Student: The target is a two-component system response regulator of unclassified family, possibly a single domain of it.

Target sequence: MPEAKKILMVDDDAEDRMLMQDMFTEIGVPDVACYADSGETALHYLEDLPDDKLPSVILLDLNMPRLNGTQVLKILKQNEKLKDITVIIYSTSVNNIEKEQSLKLGAHSYVIKPSSYNGCIEKAKYFNSLCREGEEKN

Starting binder sequence: NLNFSSSSGGRDAFLEAIMRNFRSFAPEDRPKAIDYFFALREAGVDEERRAELRREALELARETRRRQQ

Computed backbone of the complex, before any changes:
């Protein structure tokens, strides 16, 4: 799609990226997101975008090789172009230390990856509602 | 399929196959396919139960193909 993508999911796990794409398709918004398989790829993509084409939401996994999610989050929040993008940590970890650290670094929230079809659908709906320019506040 | 799952470097190849074939499932079968995916990923599931779940998921894949012919 040549149009700007509202959501960027950053996750090195191909199964999780495919699952999210399938869930957005299931709820009728197959083109709402784009996907990066590493922190480096995500950052390169974001730096190359014009400001008016930046996503409004980044879904960021913590456990990635080389540049982990915490490192990516730090980079995003220190970058004048990117620091105002809403970053949601989307992780399997229930580690409260990682959660607190992410929030201190500027993550909007910390969402645990669900483990059921219904859970995945509900999260996809939630993420879609967040990326719609305030129209879905209620 | 099942026989190459142990050769995967980090993840069960059977799980990956479910996700690669997700869109081939009939719409009514997709919730089950995803729930099998999660059941197979769950820590603590013993190998007998995993084998049973794999057989059930494979049978779902066969049934869904028959329903769409």
């Amino acid at each position: 799609m040549p149009e700007a993508k509202k959501i960027l999911m950053v996750d090195d796990d191909a199964e999780d990226r495919m699952l999210m794409q399938d869930m957005f398709t299931e709820i009728g918004v197959p083109d709402v997101a784009c996907y990066a398989d590493s922190g480096e790829t995500a950052l390169h993509y974001l730096e190359d975008l014009p400001d008016d084409k930046l996503p409004s939401v980044i879904l960021l996994d913590l456990n990635m090789p080389r540049l982990n999610g915490t490192q990516v989050l730090k980079i995003l929040k220190q970058n004048e172009k990117l620091k105002d993008i809403t970053v949601i940590i989307y992780s399997t970890s229930v580690n409260n230390i990682e959660k607190e650290q992410s929030l201190k670094l500027g993550a909007h929230s910390y969402v645990i990856k669900p483990s059921s079809y219904n859970g995945c659908i509900e999260k996809a709906k939630y993420f879609n509602s967040l990326c719609r320019e305030g129209e879905e506040k209620n | 399929n099942l026989n190459f799952s142990s050769s995967s470097g980090g993840r069960d190849a059977f799980l990956e196959a479910i996700m690669r074939n997700f869109r081939s499932f009939a719409p009514e079968d997709r919730p089950k396919a995803i729930d099998y995916f999660f059941a197979l990923r769950e820590a603590g599931v013993d190998e007998e139960r995993r084998a049973e779940l794999r057989r059930e998921a494979l049978e779902l894949a066969r049934e869904t193909r028959r329903r769409q012919q």

All structures and outcomes here come from comparing computed predictions, not from measurements.

What happens with the binder changes R23L and I34Y?

Tutor: The design is predicted to be strongly deleterious. Binder Y34 keeps isoleucine's contacts with target L19 and Y117, adds M23 and hydrogen-bonds to D22. Binder L23 rests against target T25, which arginine only grazed, while binder F22 loses target M23. Tyrosine may crowd its neighbour, but neither change is tested alone.

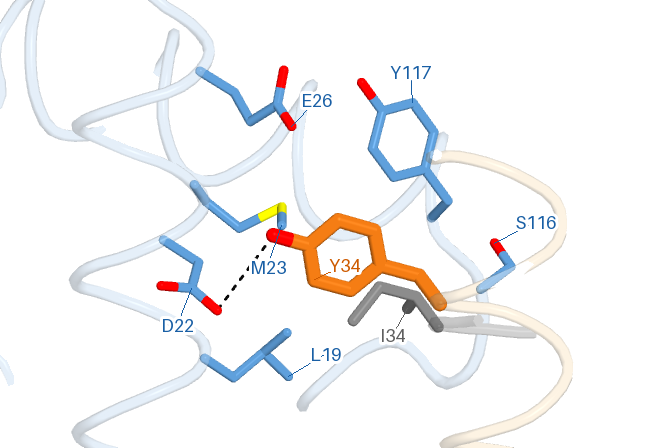
Binder change I34Y, with the old side chain gray, the new one orange, and target residues including L19, D22, M23 and Y117 blue. These views use one predicted model apiece and draw its polar contacts as dashes; the discussion ignores those that don't recur across predictions.

Student: What about I34W with F38A?

Tutor: This pair is predicted to be strongly deleterious against the starting design, which remains the reference. The binder cannot be placed reliably. Its F38 normally nestles among target L19, P114, S115, S116 and C120, so alanine may leave a hollow, while tryptophan may be too bulky for position 34.

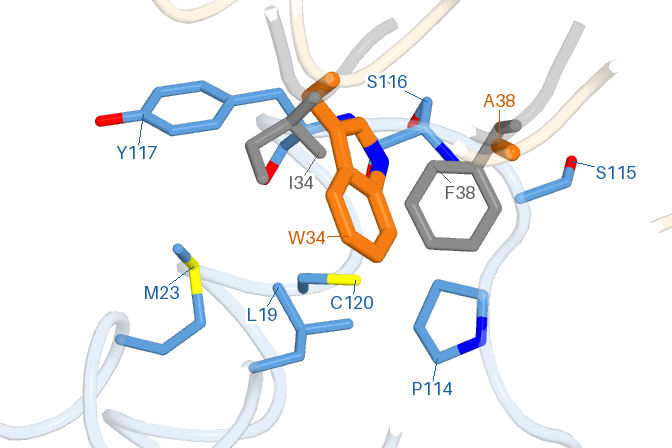
Binder changes I34W and F38A near target L19, M23, Y117 and C120.

Student: How do M19R and D35Y fare?

Tutor: They are predicted to be highly deleterious, with no dependable binding arrangement. In the reference, binder M19 lies against target M18 and L19, and binder D35 hydrogen-bonds to the backbone of target Y117. A charge beside hydrophobic residues, or a large ring beside that backbone, could be responsible.

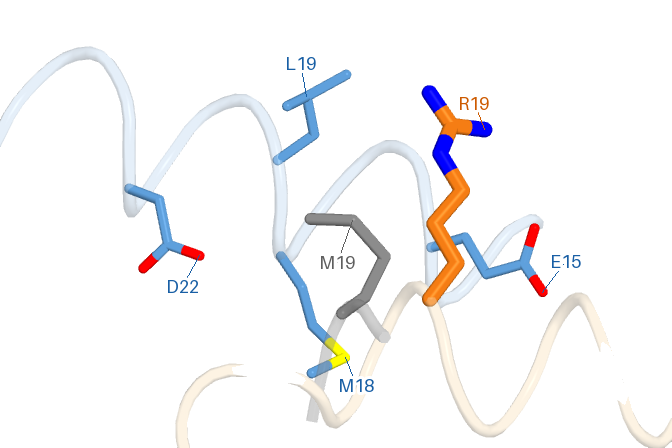
Binder change M19R, laid onto the reference pose, with target E15, M18, L19 and D22.

Student: And E16I with F38Y?

Tutor: The predicted effect is strongly deleterious. Binder position 16 only brushes target E15 either way. Binder Y38 retains most of phenylalanine's contacts and hydrogen-bonds to the backbone of target P114, and binder R23 gains a salt bridge to target D22. These contacts do not explain the loss.

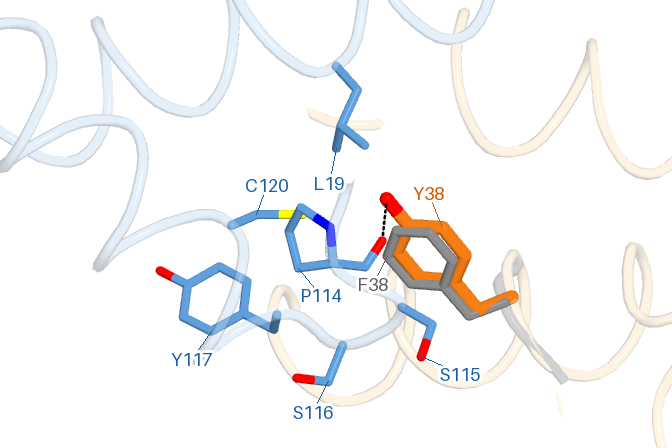
Binder change F38Y among target L19, P114, S115, S116 and C120.

Student: What do D12Q and D35N do?

Tutor: Together they are predicted to be highly deleterious. Binder N35 preserves the hydrogen bond to the backbone of target Y117. Binder Q12 hydrogen-bonds to target E15, which aspartate hardly reached, but binder R11 loses its salt bridge there. That exchange may be unfavorable, though the cause is uncertain.

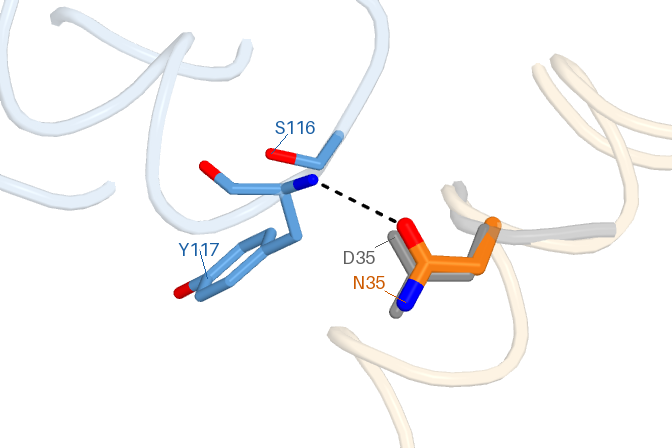
Binder change D35N beside target S116 and Y117.

Student: How about R11N with F22R?

Tutor: This design is predicted to be strongly deleterious, and its placement is unresolved. It removes the binder charge that paired with target E15, along with the ring lying across target D22, M23 and E26. Despite the nearby acids, arginine may be a poor substitute for that flat, nonpolar surface.

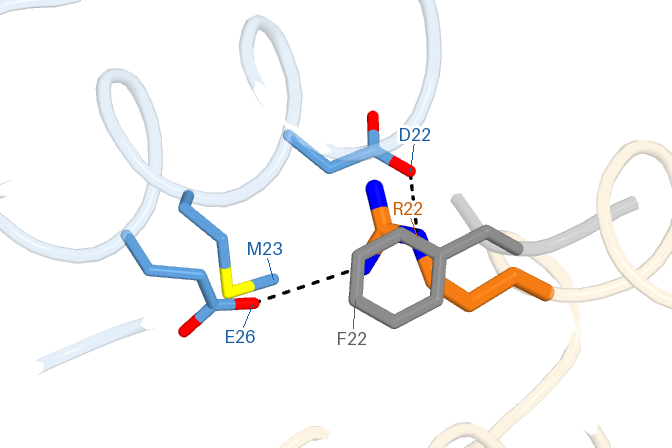
Binder change F22R with target D22, M23 and E26.

Student: What comes of R20V and F38S?

Tutor: They are predicted to be severely deleterious, leaving no trustworthy pose. Binder R20 only skims target M18, whereas binder F38 fits between target L19 and the loop around S115. Trading that ring for a small polar group is the likelier cause.

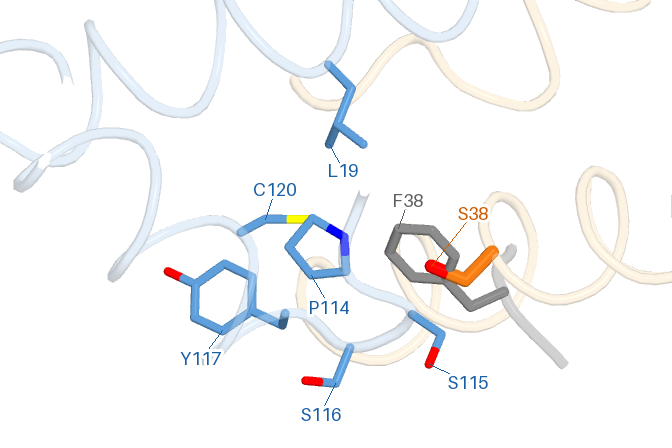
Binder change F38S near target L19, P114, S115, S116 and C120.

Student: And R23N together with D35L?

Tutor: A strongly deleterious effect is predicted. With the pose uncertain, the new contacts are unknown. Leucine's side chain cannot reproduce the hydrogen bond from binder D35 to target Y117, and asparagine lacks arginine's reach toward target D22 and T25. Their separate effects remain unclear.

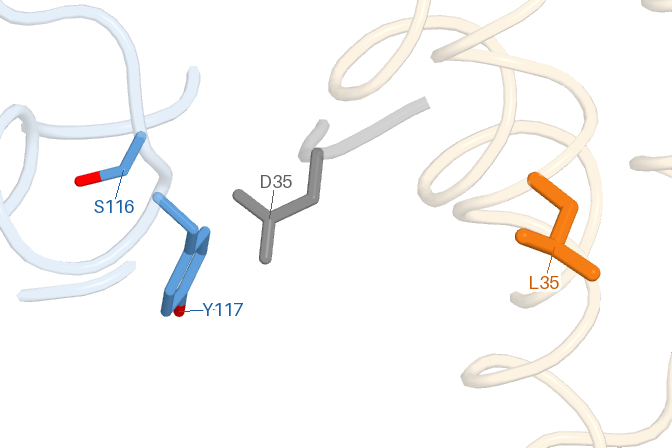
Binder change D35L, laid onto the reference pose, beside target S116 and Y117.

Student: What about I34L with T64S?

Tutor: This design is predicted to be beneficial and becomes the reference, carrying both changes forward. Binder L34 still meets target L19 and Y117 and now reaches M23, suggesting that leucine's shape suits this hydrophobic patch. Binder position 64 has no lasting target contact before or after, though a contribution cannot be excluded. Elsewhere, binder R23 gains a salt bridge to target D22, and binder R11 loses its bridge to target E15.

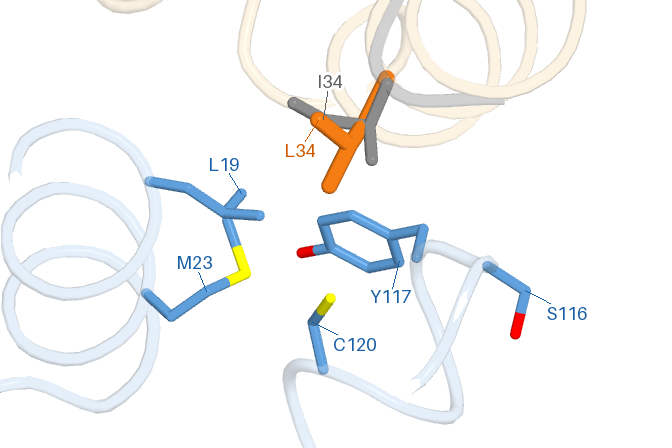
Binder change I34L among target L19, M23, Y117 and C120.

Student: How do S6G and E16A compare?

Tutor: They are predicted to be neutral, so the reference stands. Binder position 6 makes no consistent contact with either residue, and position 16 still just grazes target E15. Binder R23 loses its packing against target E26 without evident cost.

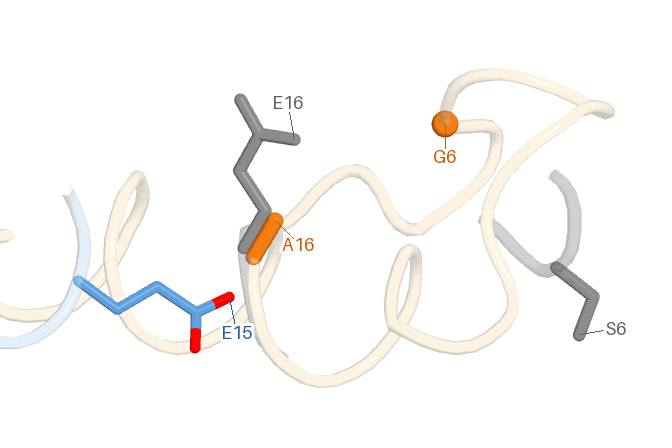
Binder changes E16A and S6G, with target E15.

Student: What happens with F22H and R23N?

Tutor: The combination is predicted to be highly deleterious, and no reliable pose emerges. In the reference, binder F22 covers target D22, M23 and E26, while binder R23 forms salt bridges to target D22 and E26. A smaller, more polar ring beside a short, neutral amide probably sacrifices both packing and charge pairing.

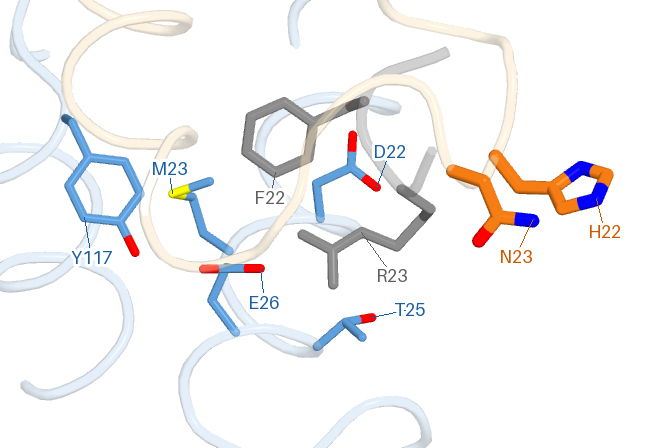
Binder changes F22H and R23N, laid onto the reference pose, near target D22, M23, T25 and E26.

Student: And L15K with F37Y?

Tutor: These are predicted to be beneficial, and both enter the new reference. Binder K15 forms a salt bridge with target E15, which leucine scarcely reached. Binder Y37 keeps the ring contact with that glutamate and adds a hydrogen bond. Binder R41 loses its bridge to it, and binder E16 now sits close to its like charge. The new polar partners apparently outweigh these costs, but neither can take sole credit.

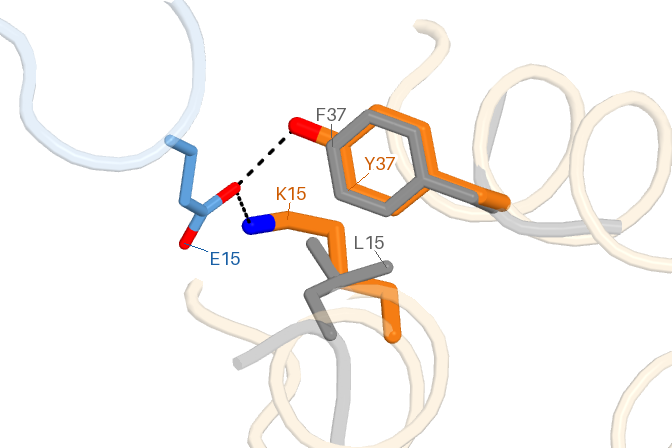
Binder changes F37Y and L15K around target E15.

Student: What do N21L and R23Q do?

Tutor: Their effect is predicted to be strongly deleterious. Binder position 21 has no persistent target contact in either design. Binder Q23 hydrogen-bonds to target D22, but gives up arginine's salt bridges to target D22 and E26 and its packing against T25 and E26. This suggests the acidic patch favors a long, positive side chain, although N21L could act indirectly.

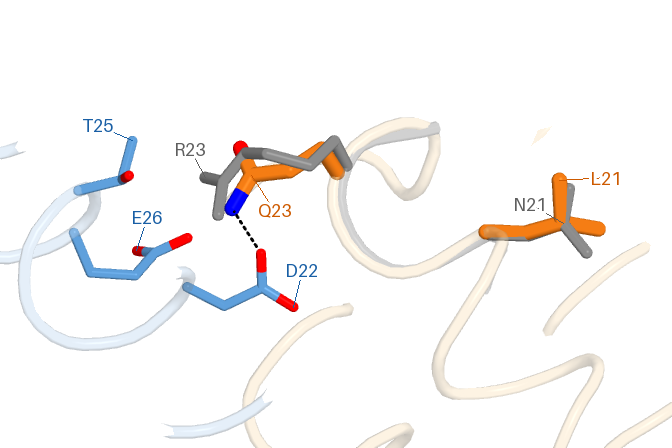
Binder changes R23Q and N21L, with target D22, T25 and E26.

Student: How about E16A with M19A?

Tutor: The pair is predicted to be neutral and is not kept. Binder A16 removes the like charge near target E15, while binder A19 loses methionine's packing against target M18 and L19. Binder F22 also picks up target Y117. Gains and losses may cancel, or each may matter little.

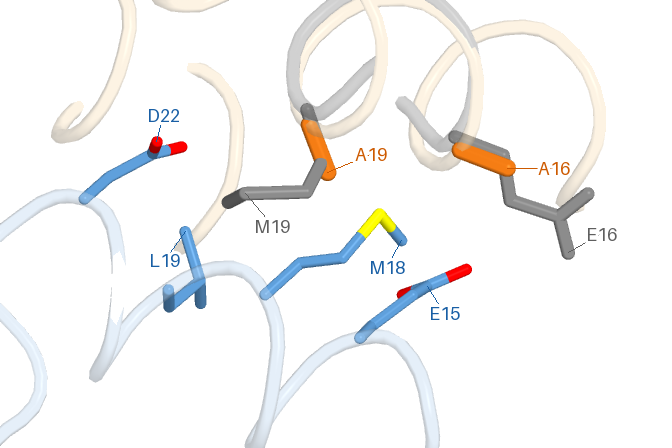
Binder changes M19A and E16A near target E15, M18, L19 and D22.

Student: What comes of M19V and D35V?

Tutor: A neutral outcome is predicted, leaving the reference unchanged. Binder V19 touches target E15 and M18 rather than M18 and L19, and binder V35 loses the hydrogen bond to target Y117. Binder E16 and F22 gain packing against target E15 and Y117, respectively, while binder R23 loses its bridge to target D22 and binder L34 loses target M23. The backbone hydrogen bond thus seems dispensable, at least here.

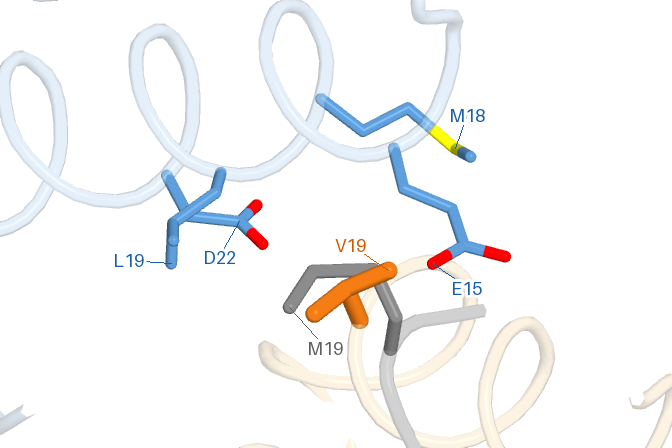
Binder change M19V near target E15, M18, L19 and D22.

Student: And M19L with F22Y?

Tutor: This design is predicted to be neutral, so neither change is retained. Leucine at binder position 19 preserves contact with target M18 and L19 and adds E15. Binder Y22 stays against target D22 and M23, and hydrogen-bonds to target E26 where phenylalanine packed. Both replacements seem similar enough to fill the old roles.

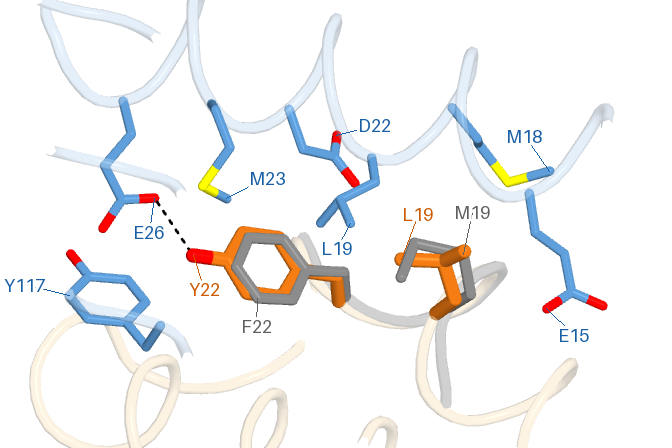
Binder changes F22Y and M19L with target M18, L19, D22, M23 and E26.

Student: Which design is best overall?

Tutor: The predictions favor the one carrying L15K, I34L, F37Y and T64S. It ranks above the start, and its interface is modelled with confidence.

Final binder sequence: NLNFSSSSGGRDAFKEAIMRNFRSFAPEDRPKALDYYFALREAGVDEERRAELRREALELARESRRRQQ

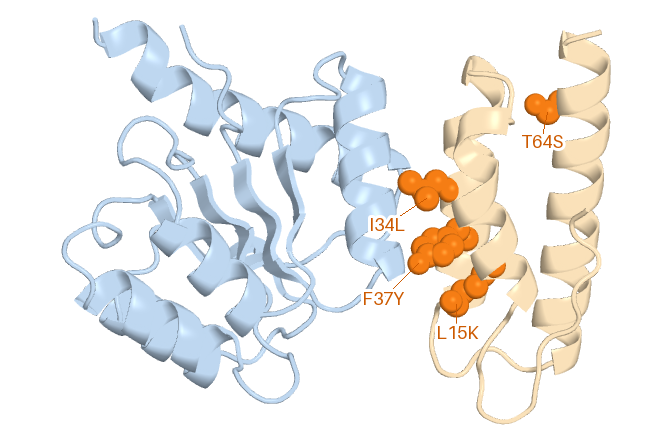
The whole final complex, with the target pale blue, the binder pale orange and side chains that differ from the start as orange spheres.

Student: What does this target want from a binder?

Tutor: The predictions favor a hydrophobic centre flanked by partners for the target's acids, though paired changes make each position's preference an inference. In the centre, binder F38 sits among target L19, S115, S116 and C120, with binder L34 against target L19, M23 and Y117. Binder position 22 suits phenylalanine or tyrosine over target M23.

On one flank, binder R23 pairs with target D22 and E26. On the other, binder K15 and Y37 offer target E15 a positive charge and a hydrogen bond. Binder R30, P31 and R41 meet target E26, Y117 and D16, respectively, but are never varied.

In the binder, the predictions argue against shrinking F38 or adding a hydroxyl to it, large aromatics at 34, arginine or histidine at 22, and uncharged replacements for R23. Position 19 tolerates alanine, valine and leucine, and position 16 tolerates alanine. Position 35 calls for caution: valine appears in a neutral design, but tyrosine, asparagine and leucine appear only in deleterious ones, so the predictions favor keeping aspartate as the safer choice.